Q: How does an antibody hold a site that combines an extended, largely polar loop with helices where charged and oily side chains sit side by side? The target is tryptophanase from Mycobacteriaceae, possibly just one domain of it.

Target: MASASMTKVTESQLAWELADRVGARLSHEDRTAVFVDLGCGDFLSAIHRILHIVVQNQHRLPAMSLERLHIWSRIYGREPEYAPLLARVKKAPPR

Starting antibody Fv: VH: EVQLVESGGGLVQPGRSLRLSCTTSGFTFSYYPISWFRQAPGKGLEWVGFIGLTVSGGTAEYAAFVKGRFTISRDDSRSIAYLQMTSLKPEDTAVYYCSRLEHLHGAFDYWGQGTLVTVSS VL: DILMTQTPLSLSVTPGQPASISCKSSQSLVDIDGDNNLYWYLQKPGQSPQLLIYEASNRASGVPERFSGSGSGTDFTLKIRRVEAEDVGVYYCMQGFDYPITFGQGTKVEIK

A model of the two together, with the target as the first chain:
Amino acid sequence: MASASMTKVTESQLAWELADRVGARLSHEDRTAVFVDLGCGDFLSAIHRILHIVVQNQHRLPAMSLERLHIWSRIYGREPEYAPLLARVKKAPPR
Amino acid sequence: EVQLVESGGGLVQPGRSLRLSCTTSGFTFSYYPISWFRQAPGKGLEWVGFIGLTVSGGTAEYAAFVKGRFTISRDDSRSIAYLQMTSLKPEDTAVYYCSRLEHLHGAFDYWGQGTLVTVSS
Amino acid sequence: DILMTQTPLSLSVTPGQPASISCKSSQSLVDIDGDNNLYWYLQKPGQSPQLLIYEASNRASGVPERFSGSGSGTDFTLKIRRVEAEDVGVYYCMQGFDYPITFGQGTKVEIK
């Protein structure tokens, strides 16, 4: 089975990575919505939904996931839209 | 136009410390993770670690052999990355390179010329 | 850690003849987009490494057409259709799939 590359940042790889990292912590309704987004190839929608859930529920993300989110926002020209939201994401403690 | 230049290498005794600099120009430094690599004389390439973006908290990752002895950092205002090495051992003798990560393809596309660190009594 | 194994470790080639270098990874380098996170570098004598091939098969800017990369999953090949004197040096494969970043041992290419 293929996994997301840790050195590449594409919208699809990021969407699947985030879904994997938070999937067990999502409600059934939220998990269903995320996987519908992914199945339809609506990767921006998936990222958007996951970020709002993460911030609203104060879930922590690994520092590397947050790094890749910042890179994504720059590559895809979304920095003005997402920088305030990303500033609110809590980081998981270093391992 | 993209340039990375390593400096700060030299001869040091075991157990001592040394700071390497990676001075960059020709690109927006704050947008790129920076990795350090090394190459012992006559040997192959080995990844040392990297420093991520300042906007994301300056995350760093290190190869296992580092064992807490090295720290990678960056100063975006000066467009410089650093490798602080402590508790140096003879096996740390190598040419040290810095390179930027081009993350659309996951490639280290530009490298500096390297700076030699020799750890010897 | 992903182990990268190159063969041969040394290659002596008559000018104008082909060269082929194998790189095998200890696990698949295919990402979720179907791309192979495998990279080839050339380090010419006295120089720093330079990128030749990214994502297994794409030539980096300025790389001559005589260089080609192929393979998928765990098995990858770099080919030089007709070796020239400027092609001497050590060739490394590198995986970019997961940290730590790892390289093959290198393949030294010489002209005989």

A: It has to satisfy polar groups while covering nonpolar ones. All structures and outcomes here are computed predictions, plausible but untested by measurement. Numbering is sequential along each chain; antibody residues are marked heavy or light, and the rest are the target's. Each mutant is compared with the baseline, the best design so far.

Q: Does light D33T weaken or strengthen the grip?

A: Neither; the predicted grip is essentially unchanged, so the baseline stays. Light Asp33 hydrogen-bonds to Thr10, Ser12 and Gln13. Threonine keeps only the Gln13 bond and rests against that residue, suggesting that not all three bonds are essential.

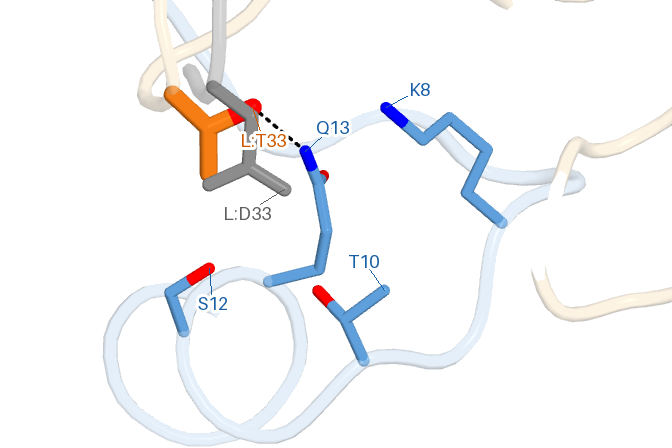
Light D33T, with the old side chain gray, the new one orange, and target Lys8, Thr10, Ser12 and Gln13 blue. Each close-up shows one of several predicted models, with close polar atoms joined by dashes; some don't hold up in repeat predictions, and the text doesn't count them.

Q: If built, would heavy S56L beat the baseline?

A: Probably not; it is predicted to fall far short. Heavy Ser56 lies against Glu67. The leucine mutant has no reliable modelled pose, so contacts cannot explain the drop.

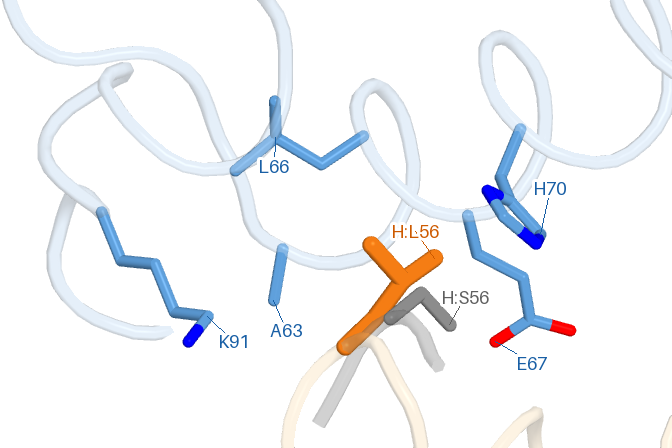
Heavy S56L with target Ala63, Leu66, Glu67, His70 and Lys91.

Q: Is heavy V55H better, worse or a tie?

A: Far worse, by prediction. Heavy Val55 sits against His70. A larger, more polar ring may fit poorly there, but this mutant cannot be placed with confidence, so that is a guess.

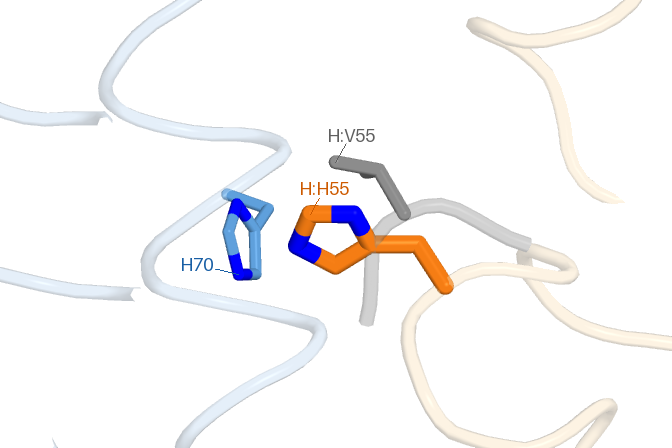
Heavy V55H with target His70.

Q: Should I expect heavy H103S to leave binding intact, or change it?

A: Expect a change for the better; this becomes the baseline. Heavy His103 bonds backbone to backbone with Val9 and touches Val9, Ile71 and Ile75. Serine keeps only the Val9 contacts, while backbone hydrogen bonds appear from heavy Ser30 to Arg74 and heavy Ser56 to Lys91. The gain may come from neighbouring loops settling differently.

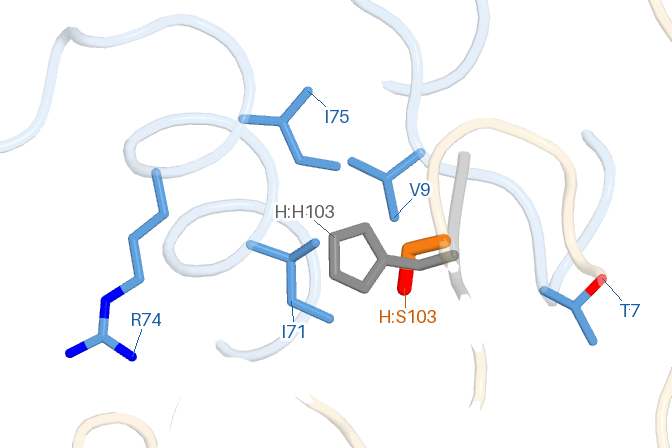
Heavy H103S with target Val9, Ile71, Arg74 and Ile75.

Q: Is binding worse or better with heavy L104N?

A: Predicted binding is worse. Heavy Leu104 only grazes Lys8, Val9, Thr10, Ile75 and Tyr76. Asparagine presses against Ile75, which may cost the amide its water without supplying a polar partner. The bond from heavy Ser56 to Lys91 also disappears.

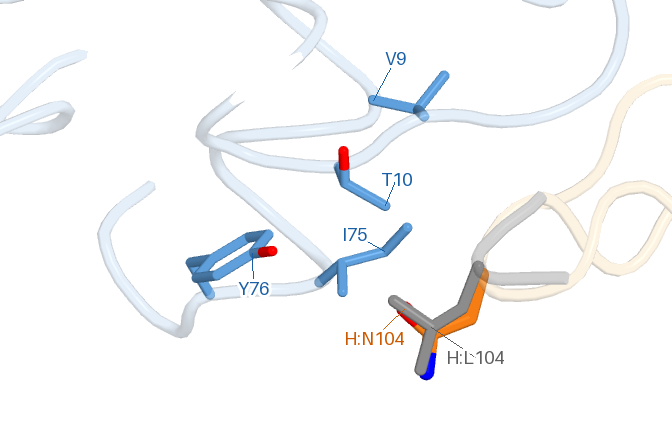
Heavy L104N with target Val9, Thr10, Ile75 and Tyr76.

Q: Does heavy P33Q loosen or tighten the hold?

A: It tightens the predicted hold and is carried forward. Heavy Pro33 leans on Ile71 but cannot donate a hydrogen bond. Glutamine keeps that contact and bonds to Glu67, plausibly suiting both the oily and the charged parts of this helix. Heavy Leu104 also settles against Ile75, though the Lys91 bond is lost.

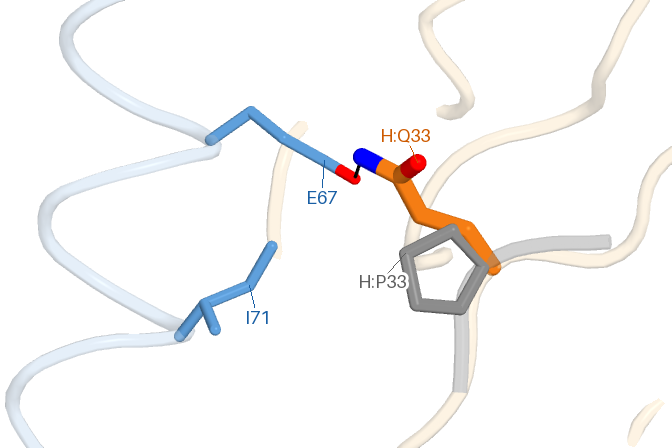
Heavy P33Q with target Glu67 and Ile71.

Q: Would a heavy Y31N mutant outdo this new baseline?

A: Probably not; they are predicted to be even. Heavy Tyr31 lies along Arg74. Asparagine keeps the contact and adds a hydrogen bond, but heavy Leu104 loses its packing on Ile75. Tyrosine stays.

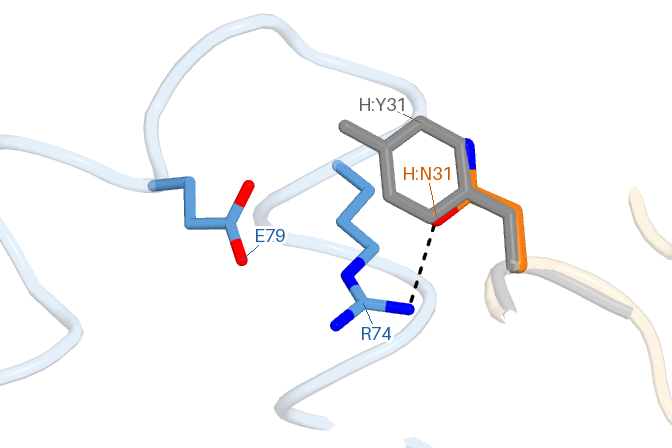
Heavy Y31N with target Arg74 and Glu79.

Q: Better, worse or tie for heavy S103L?

A: Worse, by a large computed margin. Leucine retains serine's backbone bond and packing with Val9 and reaches Ile71, while heavy Leu104 comes off Ile75. These modest shifts do not explain so large a loss.

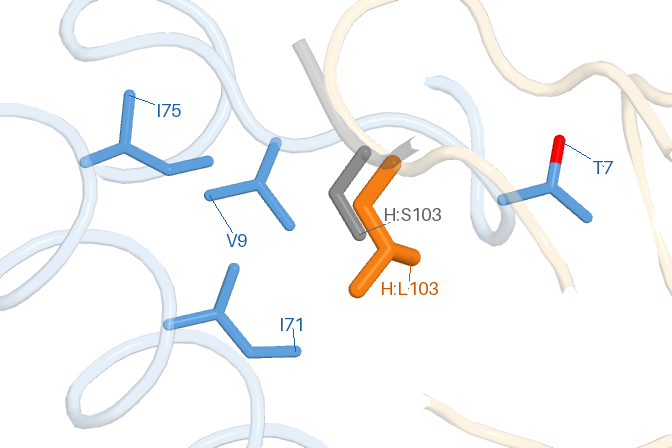
Heavy S103L with target Thr7, Val9, Ile71 and Ile75.

Q: Does light F97M alter binding or leave it intact?

A: It leaves predicted binding intact and is not adopted. Light Phe97 touches Ser3 and Ser5 and pairs its backbone with that of Met6. Methionine gives up only Ser5, so the backbone bond may matter more than the ring.

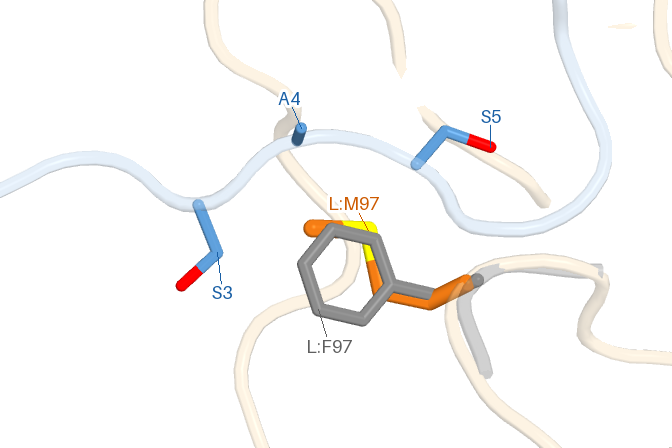
Light F97M with target Ser3, Ala4 and Ser5.

Q: Is binding better or worse with light D33F?

A: Worse, as modelled. Aspartate's bonds to Thr10, Ser12 and Gln13 give way to a ring resting on Ser12, Gln13 and Trp16, and light Asp31 and light Ile32 both lose packing. Nonpolar bulk seems a poor exchange in this polar patch.

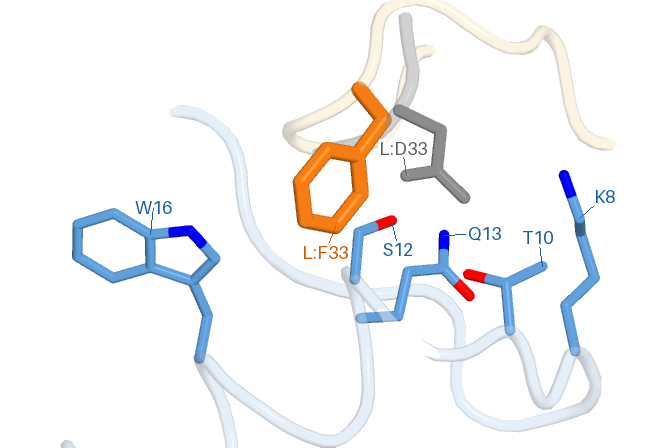
Light D33F with target Thr10, Ser12, Gln13 and Trp16.

Q: Does heavy G52Y strengthen or weaken the grip?

A: Neither, in the prediction, so glycine stays. Heavy Gly52 just brushes Glu67, whereas tyrosine covers Ala63, Met64 and Glu67. However, heavy Thr59 leaves Met64 and light Gly96 loses its bond to Ser5, so gains and losses may cancel.

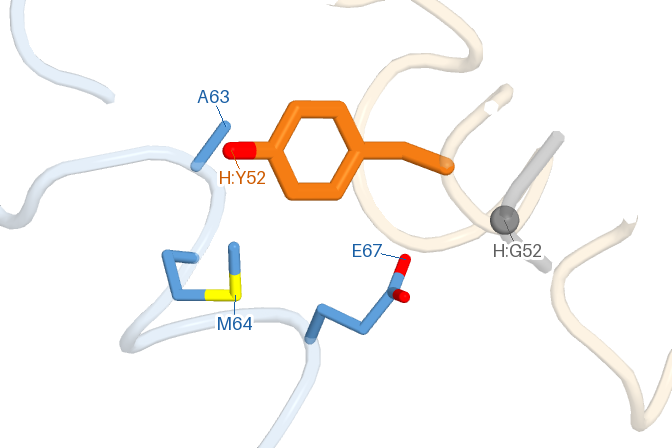
Heavy G52Y with target Ala63, Met64 and Glu67.

Q: If heavy L53N were made, would it beat the baseline?

A: Probably not; it is expected to fall far behind. Heavy Leu53 nestles against Glu67 and Ile71. Asparagine preserves the backbone bond to Glu67 but loses both packing contacts, which suggests that nonpolar cover on this helix matters.

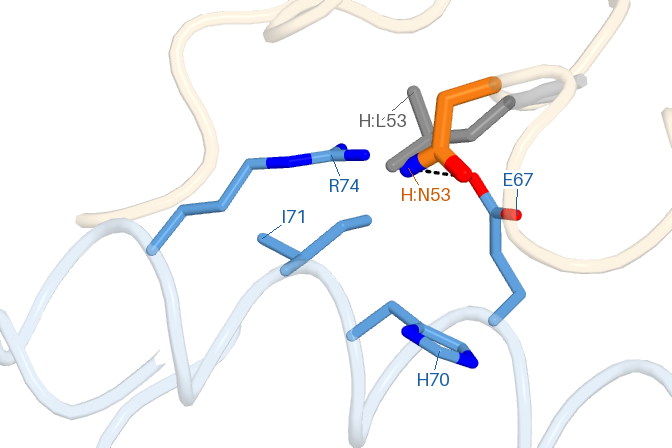
Heavy L53N with target Glu67, His70, Ile71 and Arg74.

Q: How would you tag heavy S103Y: better, worse or tie?

A: A predicted tie, so serine stays. Tyrosine keeps the Val9 contacts and adds Ile71 and Ile75, while heavy Leu104 loses Ile75. Since tyrosine matches serine where histidine and leucine do not, size alone cannot explain this position.

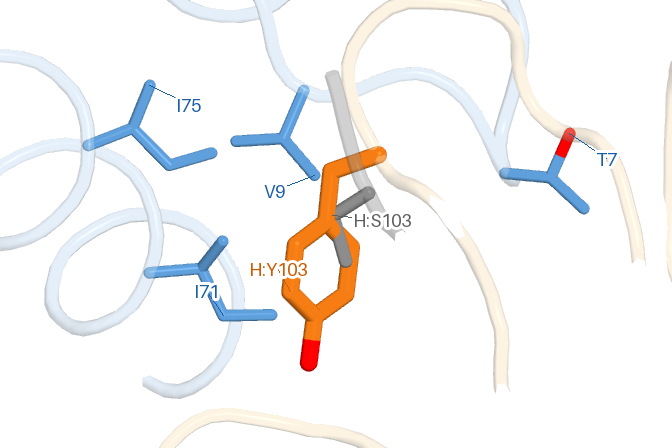
Heavy S103Y with target Thr7, Val9, Ile71 and Ile75.

Q: Should I expect light Y99F to change binding?

A: Expect it to stay intact, with the baseline unchanged. Phenylalanine rests on Met6 and Thr7 just as light Tyr99 does, so the hydroxyl appears dispensable.

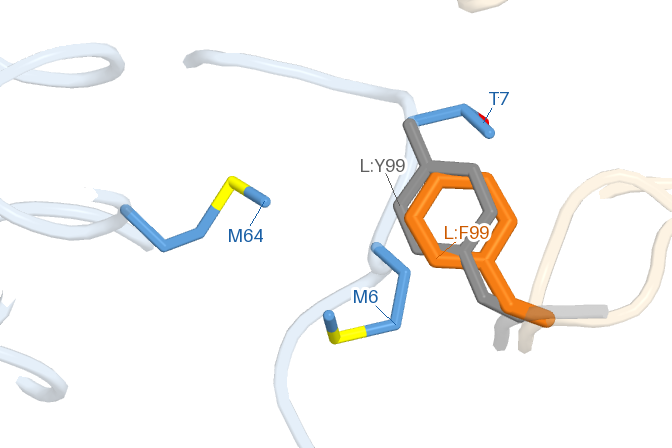
Light Y99F with target Met6, Thr7 and Met64.

Q: Is binding worse or better with heavy Q33Y?

A: Neither, by prediction, and glutamine is retained. Tyrosine also bonds to Glu67 and touches Ile71, adding some packing on Glu67. Two quite different shapes tie, perhaps because both offer a hydrogen-bond donor that proline lacks.

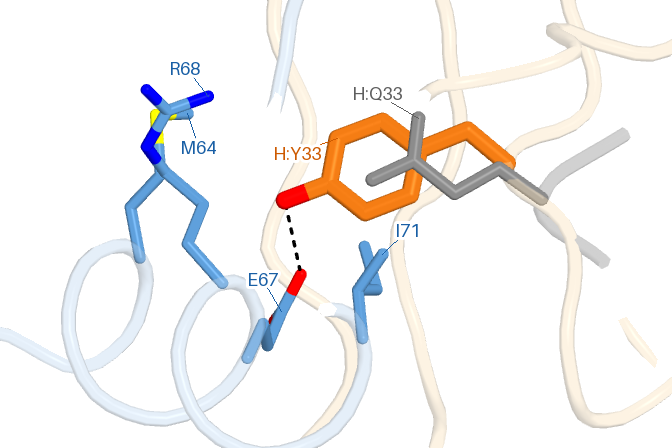
Heavy Q33Y with target Met64, Glu67, Arg68 and Ile71.

Q: Does heavy Y31E weaken or strengthen the hold?

A: The computed hold is about the same, so the edit is set aside. Glutamate lies against Arg74 as tyrosine does and adds a salt bridge. The cost of stripping water from both charges may offset their attraction.

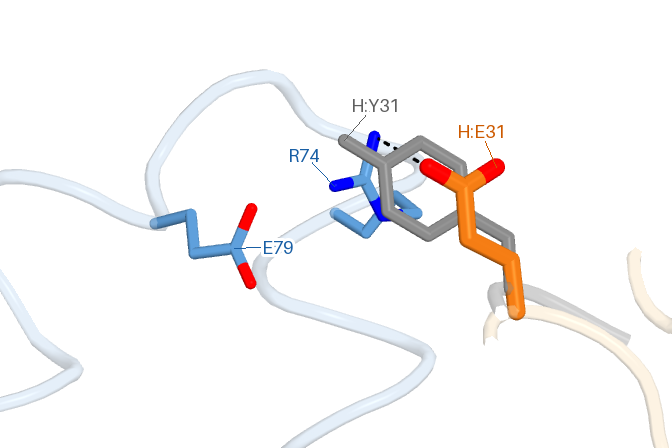
Heavy Y31E with target Arg74 and Glu79.

Q: Would light D33Y surpass the baseline?

A: Probably not; its predicted binding is far worse. Tyrosine contacts Ser12, Gln13 and Phe43, but despite its hydroxyl it replaces none of aspartate's hydrogen bonds. Light Ile32 also comes off Gln13. With threonine tolerated and both rings disfavored, this position seems to need something small and polar.

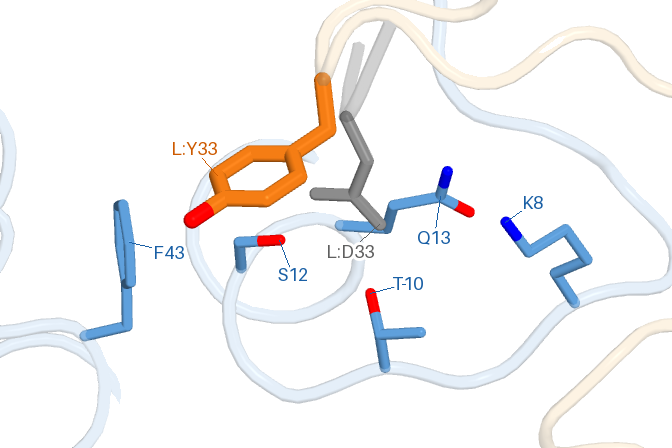
Light D33Y with target Thr10, Ser12, Gln13 and Phe43.

Q: Which design is best overall?

A: The one with heavy H103S + heavy P33Q. It is predicted to bind far better than the start, with moderate confidence in the modelled interface.

Final design: VH: EVQLVESGGGLVQPGRSLRLSCTTSGFTFSYYQISWFRQAPGKGLEWVGFIGLTVSGGTAEYAAFVKGRFTISRDDSRSIAYLQMTSLKPEDTAVYYCSRLESLHGAFDYWGQGTLVTVSS VL: DILMTQTPLSLSVTPGQPASISCKSSQSLVDIDGDNNLYWYLQKPGQSPQLLIYEASNRASGVPERFSGSGSGTDFTLKIRRVEAEDVGVYYCMQGFDYPITFGQGTKVEIK

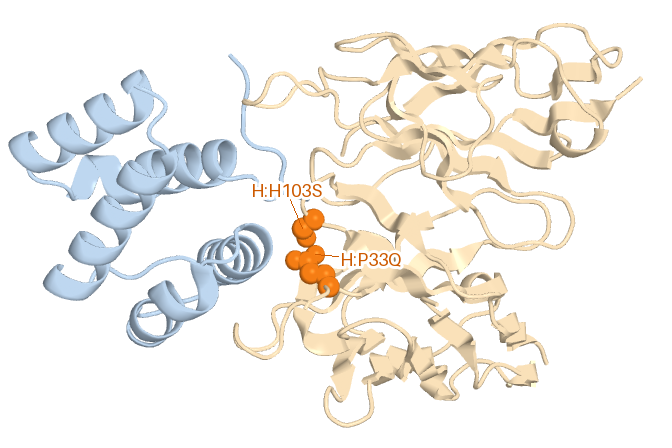
The final complex, with the target pale blue, the antibody pale orange, and the side chains from heavy H103S + heavy P33Q as orange spheres.

Q: What does this target want from a binder?

A: Along the target's loop, the predictions favor backbone pairing: light Ile32 with Ser3, light Phe97 with Met6, and heavy Ser103 with Val9. Light Asp31, light Asp35 and light Glu55 meet Lys8 with negative charge, though no mutant tests them. Nearby, light position 33 does best with a small polar side chain.

On the helix bearing Glu67 and Ile71, they favor a donor that also packs at heavy position 33, such as glutamine or tyrosine, and nonpolar leucine at heavy positions 53 and 104. Serine or tyrosine suits heavy position 103. Heavy positions 31 and 52 and light positions 97 and 99 tolerate the edits tried, without gain.

The predictions argue against aromatic rings at light position 33, asparagine replacing either of those leucines, leucine or histidine at heavy position 103, and the bulkier heavy V55H and heavy S56L. An extra contact, even a salt bridge, does not by itself improve predicted binding.